Q: The target is a phage gp6-like head-tail connector protein from Bacillales: MDNDAIEKAASYLLPIFKRRMHISHGSEDDNLKELLSSSFVNLSRYGVFDVETNWNARQLIIERTRYAYNDALEYFDDNFASQINMLSVELYIPTPEVIINEEV

The starting design is an 82-residue minibinder: SDAFWDEAEEVVDELNLTEDQKRRIKELLRKMRGQGPPSRSKQRRMEKALRSFKKAVKGKNAAEQRELLIKFLAELMRILSQ

The two are predicted to dock like this:
């Protein structure tokens, strides 16, 4: 996992996460970025995705980070099992753009 | 041995997918099959899901078929995890 990719994802997600949580101050920004980075790395175990375009991955990163922020991380996997399954399947199958120009 | 899994692979072969996509999907199906035989109730739910998927993919373009396939596979995983 490229450290630049992790930092870019966390920086992109930070304002989105703060808006979701109604956090208006910056005093926790470093901690929140660490939690977002941890969630991004955790969910990247299922494959490569772009947080700016993959809605399912983005939602899961935000929710995992919310659970971590609220000291509830141990409940995340069970509560989001169906959504994690969908992401894992989505990332396991290559994008449809590859199949538009190929016929076997 | 189980006709369900053979039929699921046949449906995948008929979709507008690349050979790499088909191979990866079949690997996933075989991993699910390897969890052992499901209960009779789970088997009926899986069979209903397959019938619904087969109907839904008719006349669909490649992107639509991929989306429906993802939902079908995720549903199988959910049934088997219960």

Where do they meet?

A: The site is a target helix from A81 to Y92 and the following loop, I93 to P96. From the binder's second helix, Q21, R24, I25 and E27 meet target Y92, I93 and P94. From its fourth, R66 reaches the loop, while I70, L73, A74 and M77 lie along target N85, M86, V89 and E90. All structures and binding outcomes here are computed, not measured. The starting design is the reference until a variant outranks it.

Q: Does the binder edit I70R improve the fit to the target?

A: No, predicted binding worsens. I70 rests against target V89 and E90, and with arginine the binder has no reliable placement. A long, charged side chain probably suits this spot poorly, despite the acidic E90 nearby.

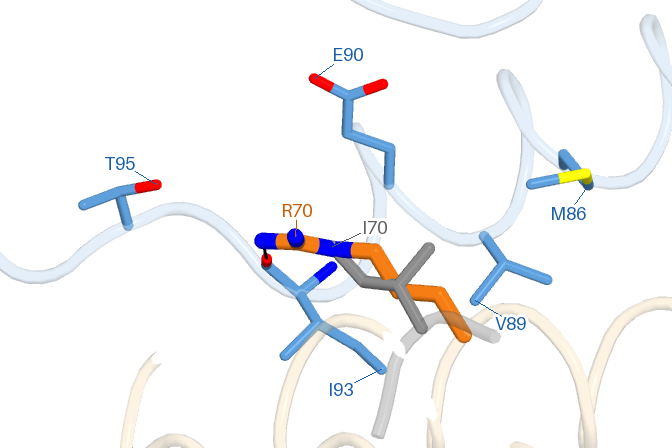
I70R with target M86, V89, E90, I93 and T95, showing the old side chain in gray, the new in orange and target residues in blue. Here and below, any dashes link polar atoms that lie close in one sampled model; the text goes by what most predictions agree on, which may be fewer bonds.

Q: How would you describe the impact of R24E+R66E?

A: Negative, by prediction. Binder R24 lies against target Y92 and P94, while R66 hydrogen-bonds to the backbone of target E90 and I93 and touches I93 and T95. Glutamate cannot donate those bonds, and no convincing complex emerges. Either charge reversal could be responsible.

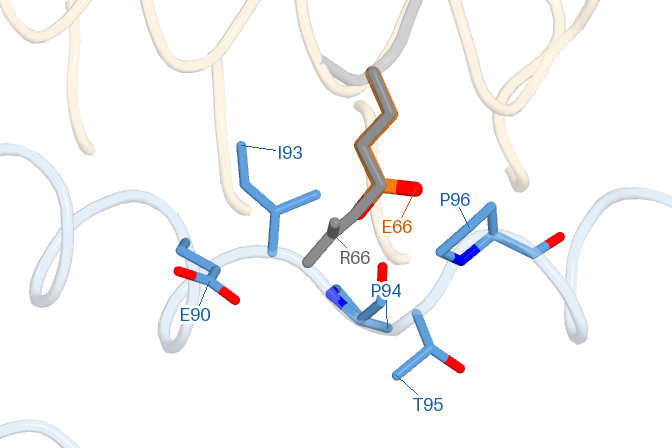
R66E, overlaid on the reference pose, with target E90, I93, P94, T95 and P96.

Q: Is A74T a gain, a loss or neutral?

A: Neutral in the model. Alanine and threonine both contact target M86 from the fourth helix, so the extra methyl and hydroxyl seem tolerated without adding anything. A74 stays.

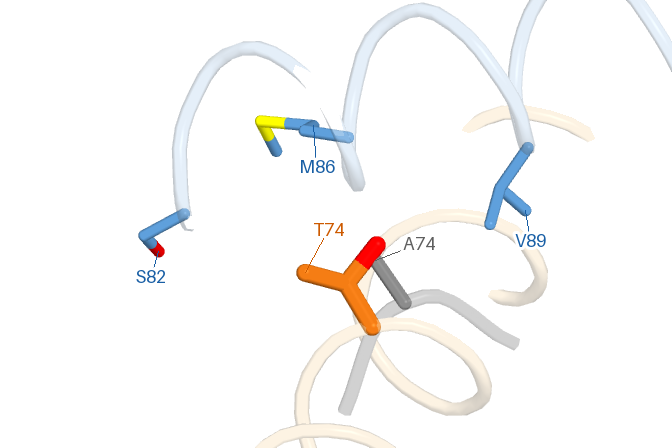
A74T with target S82, M86 and V89.

Q: How does R66E alone fare against the reference?

A: It is predicted to fare worse. The binder again lacks a dependable pose, so this edit is harmful even with R24 intact. Glutamate may be unwelcome beside target E90 and the backbone oxygens that accept arginine's hydrogen bonds.

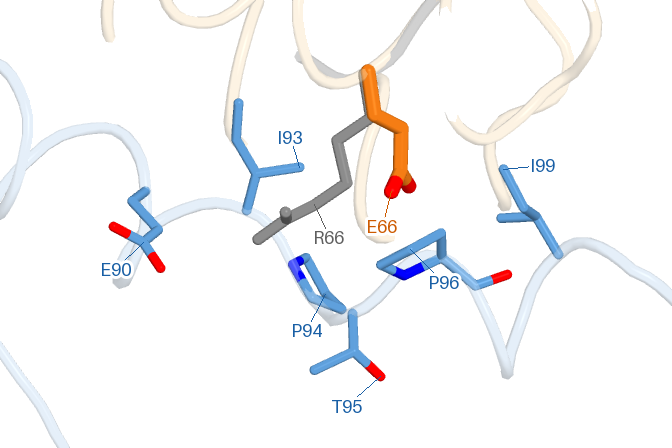
R66E, overlaid on the reference pose, with target E90, I93, P94, T95, P96 and I99.

Q: Does E19I+E27F weaken the interaction?

A: No, the computed interaction is essentially unaffected. In the second helix, position 19 makes no consistent target contact either way. E27 hydrogen-bonds to target Y92, whereas phenylalanine only grazes it. Binder I70 and K71 gain contact with target M86, perhaps offsetting that loss. Neither edit is kept.

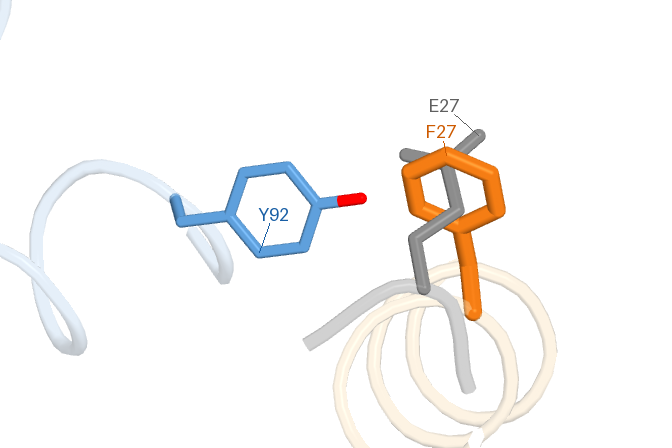
E27F with target Y92.

Q: Choose one label for I70K: beneficial, detrimental or neutral.

A: Detrimental, as modelled. Isoleucine's packing against target V89 and E90 gives way to an uncertain pose. Lysine echoes arginine, suggesting that a long, positive side chain is a poor substitute for compact nonpolar contact here.

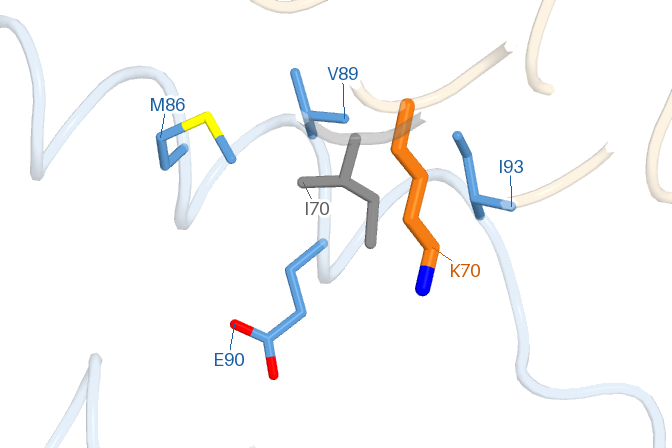
I70K with target M86, V89, E90 and I93.

Q: Does I70V improve complementarity?

A: Yes, predicted binding improves, and this variant becomes the reference. Valine touches the same target residues, V89 and E90, so the contacts alone don't explain the gain. It keeps isoleucine's branching with one carbon fewer, which may let the helices sit together more comfortably.

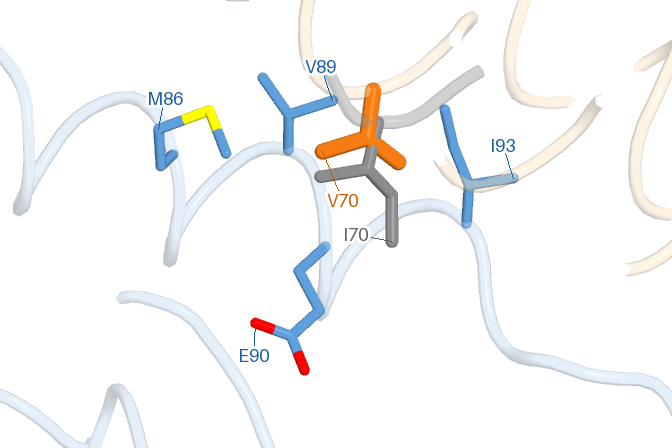
I70V with target M86, V89, E90 and I93.

Q: What impact does R24H+V70L have?

A: A strongly negative one, the model predicts. In the reference, binder R24 hydrogen-bonds to the backbone of target Y92 and leans on Y92 and P94, while V70 meets target V89 and E90. The variant cannot be placed with confidence. Histidine may lack the reach, or leucine may crowd the helix, but their effects cannot be separated.

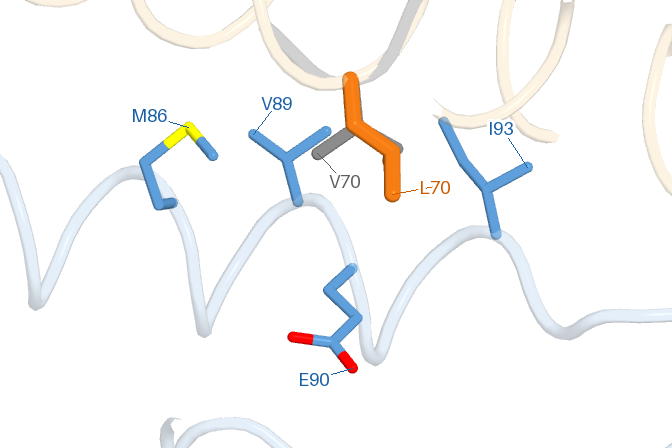
V70L, overlaid on the reference pose, with target M86, V89, E90 and I93.

Q: Label R66G as gain, loss or neutral.

A: A large predicted loss. Glycine removes the side chain that bonds to the backbone of target E90 and I93 and rests on T95, and no clear binding pose remains. Its flexibility may also loosen the binder's fourth helix.

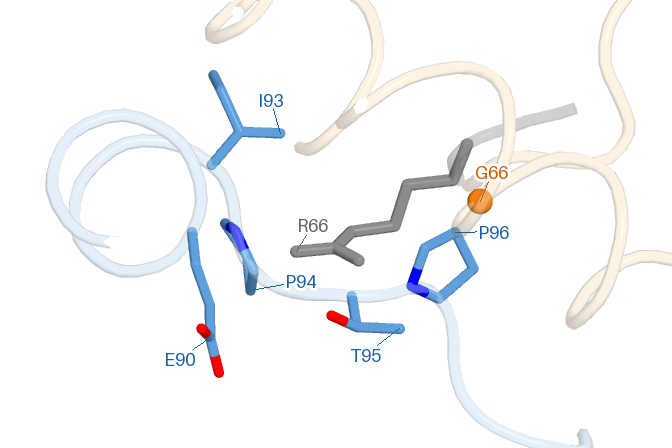
R66G with target E90, I93, P94, T95 and P96.

Q: How does D20P+V70M fare?

A: Worse in the prediction, with the pose left unresolved. Binder D20 has no stable target contact, though proline could alter the second helix. Methionine puts a longer chain where valine fits against target V89 and E90. Crowding would agree with the other edits at 70, but the proline may share the blame.

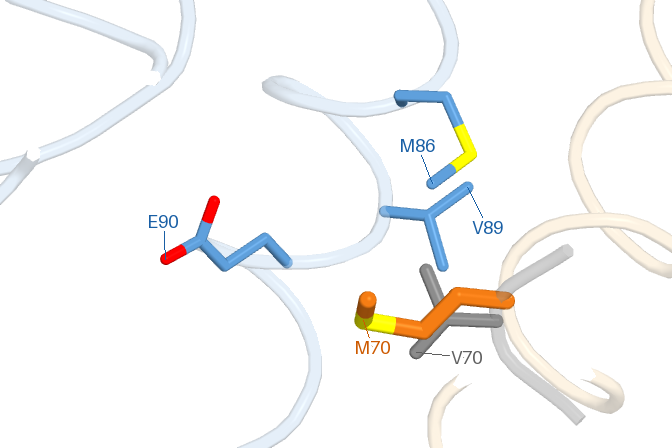
V70M with target M86, V89 and E90.

Q: Does I25A weaken the interaction?

A: No, the modelled interaction tightens, and I25A joins I70V in the reference. Isoleucine in the second helix presses on target I93, which alanine hardly reaches. However, binder L28 and L69 now contact I93. Trimming one side chain apparently lets others close around that residue.

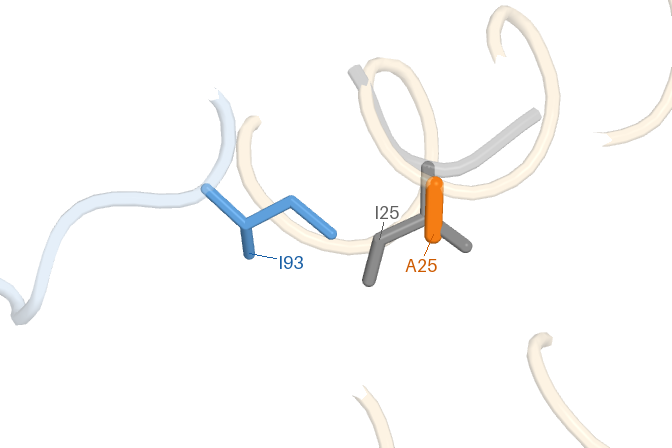
I25A with target I93.

Q: Is M77L beneficial, detrimental or neutral?

A: Neutral, as computed. Methionine in the fourth helix lies against target N85, while leucine brushes N85, S88 and V89. Lighter, more scattered contact seems an even trade, and M77 stays.

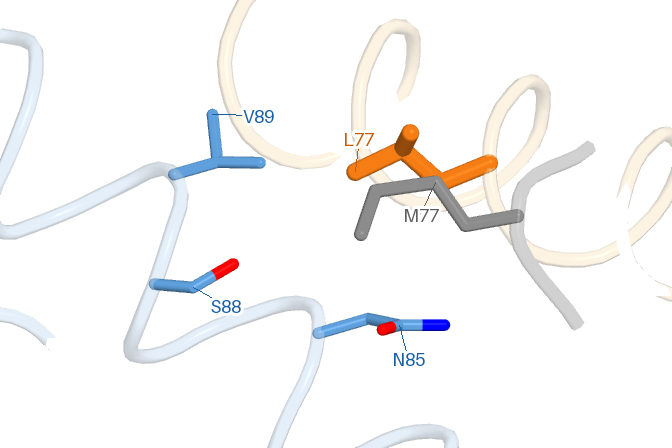
M77L with target N85, S88 and V89.

Q: Does K71R+L73I improve the fit?

A: No, predicted binding is about unchanged. Both fourth-helix edits preserve the chemistry and the partner: position 71 still meets target M86, and 73 still meets target V89. Neither is carried forward.

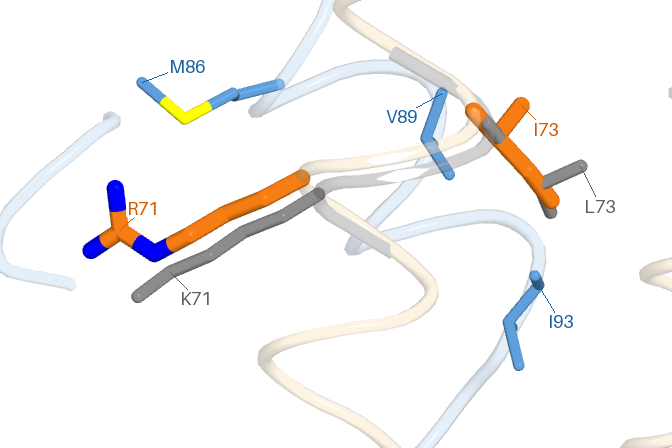
L73I and K71R with target M86, V89 and I93.

Q: How would you describe the effect of R78A?

A: Negligible, according to the model. Binder R78, on the fourth helix, only skims target S82 and N85, and alanine keeps a faint touch on N85. There seems little to lose here, and the reference stands.

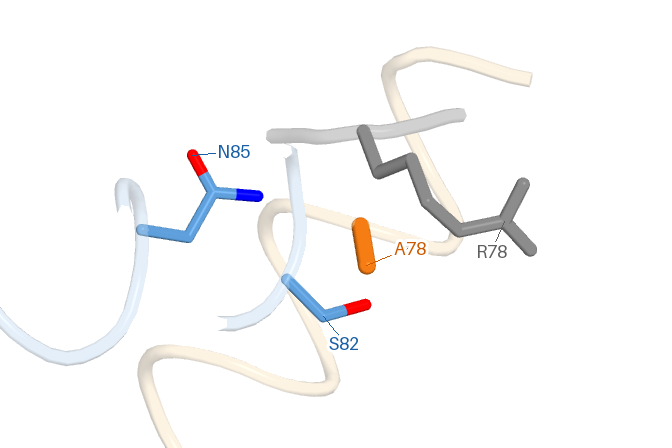
R78A with target S82 and N85.

Q: Gain, loss or neutral for R66L+R78L?

A: A predicted gain, and both edits enter the reference. L66 gives up arginine's backbone hydrogen bonds but stays against target T95, while L78 lightly touches target A81, S82 and N85. Elsewhere, binder R24 picks up target I93 and V70 picks up target M86, while binder L69 loses I93. Neither edit can be credited alone, but the hydrogen bonds from 66 are evidently dispensable in this pairing, perhaps because leucine supplies uncharged bulk, unlike glutamate or glycine.

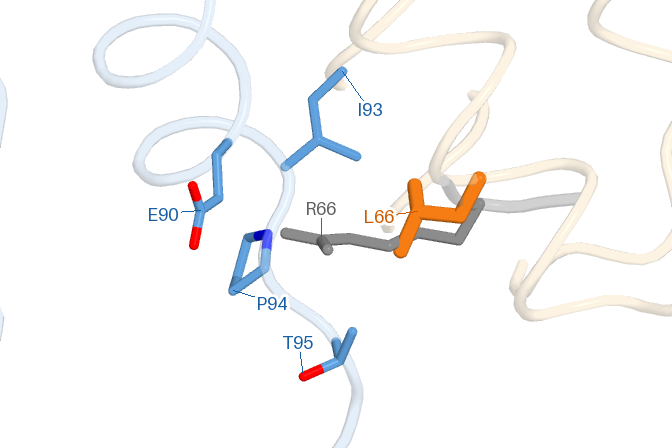
R66L with target E90, I93, P94 and T95.

Q: How does L66Y compare with the reference?

A: It is predicted to fare better, and it is kept. Tyrosine retains the contact with target T95, adds packing against I93 and hydrogen-bonds to the I93 backbone, although binder V70 loses contact with target E90. A ring bearing a hydroxyl plausibly combines leucine's nonpolar surface with some of arginine's hydrogen bonding.

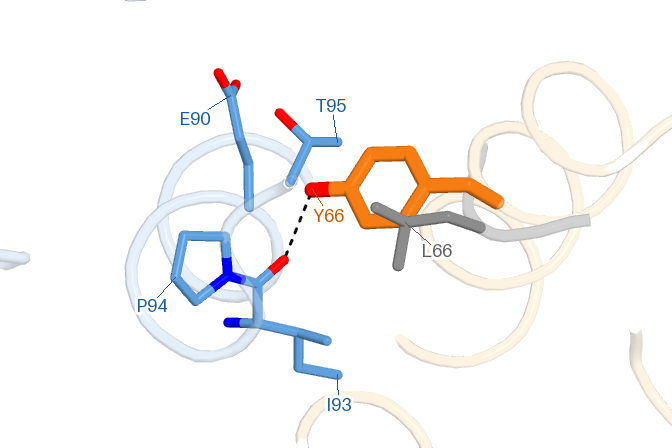
L66Y with target E90, I93, P94 and T95.

Q: Which design ranks highest overall?

A: The one with I25A+R66Y+I70V+R78L, predicted to bind far better than the start, with a confidently modelled interface: SDAFWDEAEEVVDELNLTEDQKRRAKELLRKMRGQGPPSRSKQRRMEKALRSFKKAVKGKNAAEQYELLVKFLAELMLILSQ

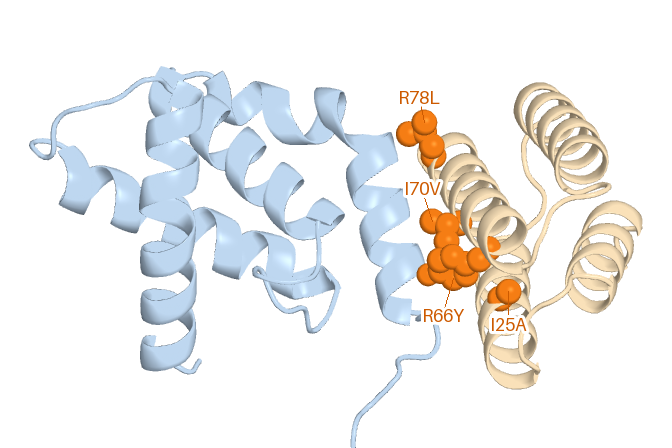
The final complex, with the target in pale blue, the binder in pale orange and side chains that differ from the start as orange spheres.

Q: What does this target want from a binder?

A: The predictions favor mostly nonpolar packing along the target helix, with hydrogen bonds where it runs into the loop. Binder V70, L73, A74 and M77 cover target N85, M86 and V89, and binder L28 spans target V89, Y92 and I93. Binder Q21, R24 and Y66 bond to the target backbone at P94, Y92 and I93 respectively, and all three lie against I93. Binder E27 also bonds to Y92, though it appears replaceable.

They favor a large side chain at 66 that can both pack and donate a hydrogen bond, compact valine at 70 and a small residue at 25. Conservative edits at 71, 73, 74 and 77 matter little, as does trimming 78. They argue against glutamate or glycine at 66 and long, positive side chains at 70. Replacing R24, or putting leucine or methionine at 70, also looks risky, though that evidence comes only from paired edits.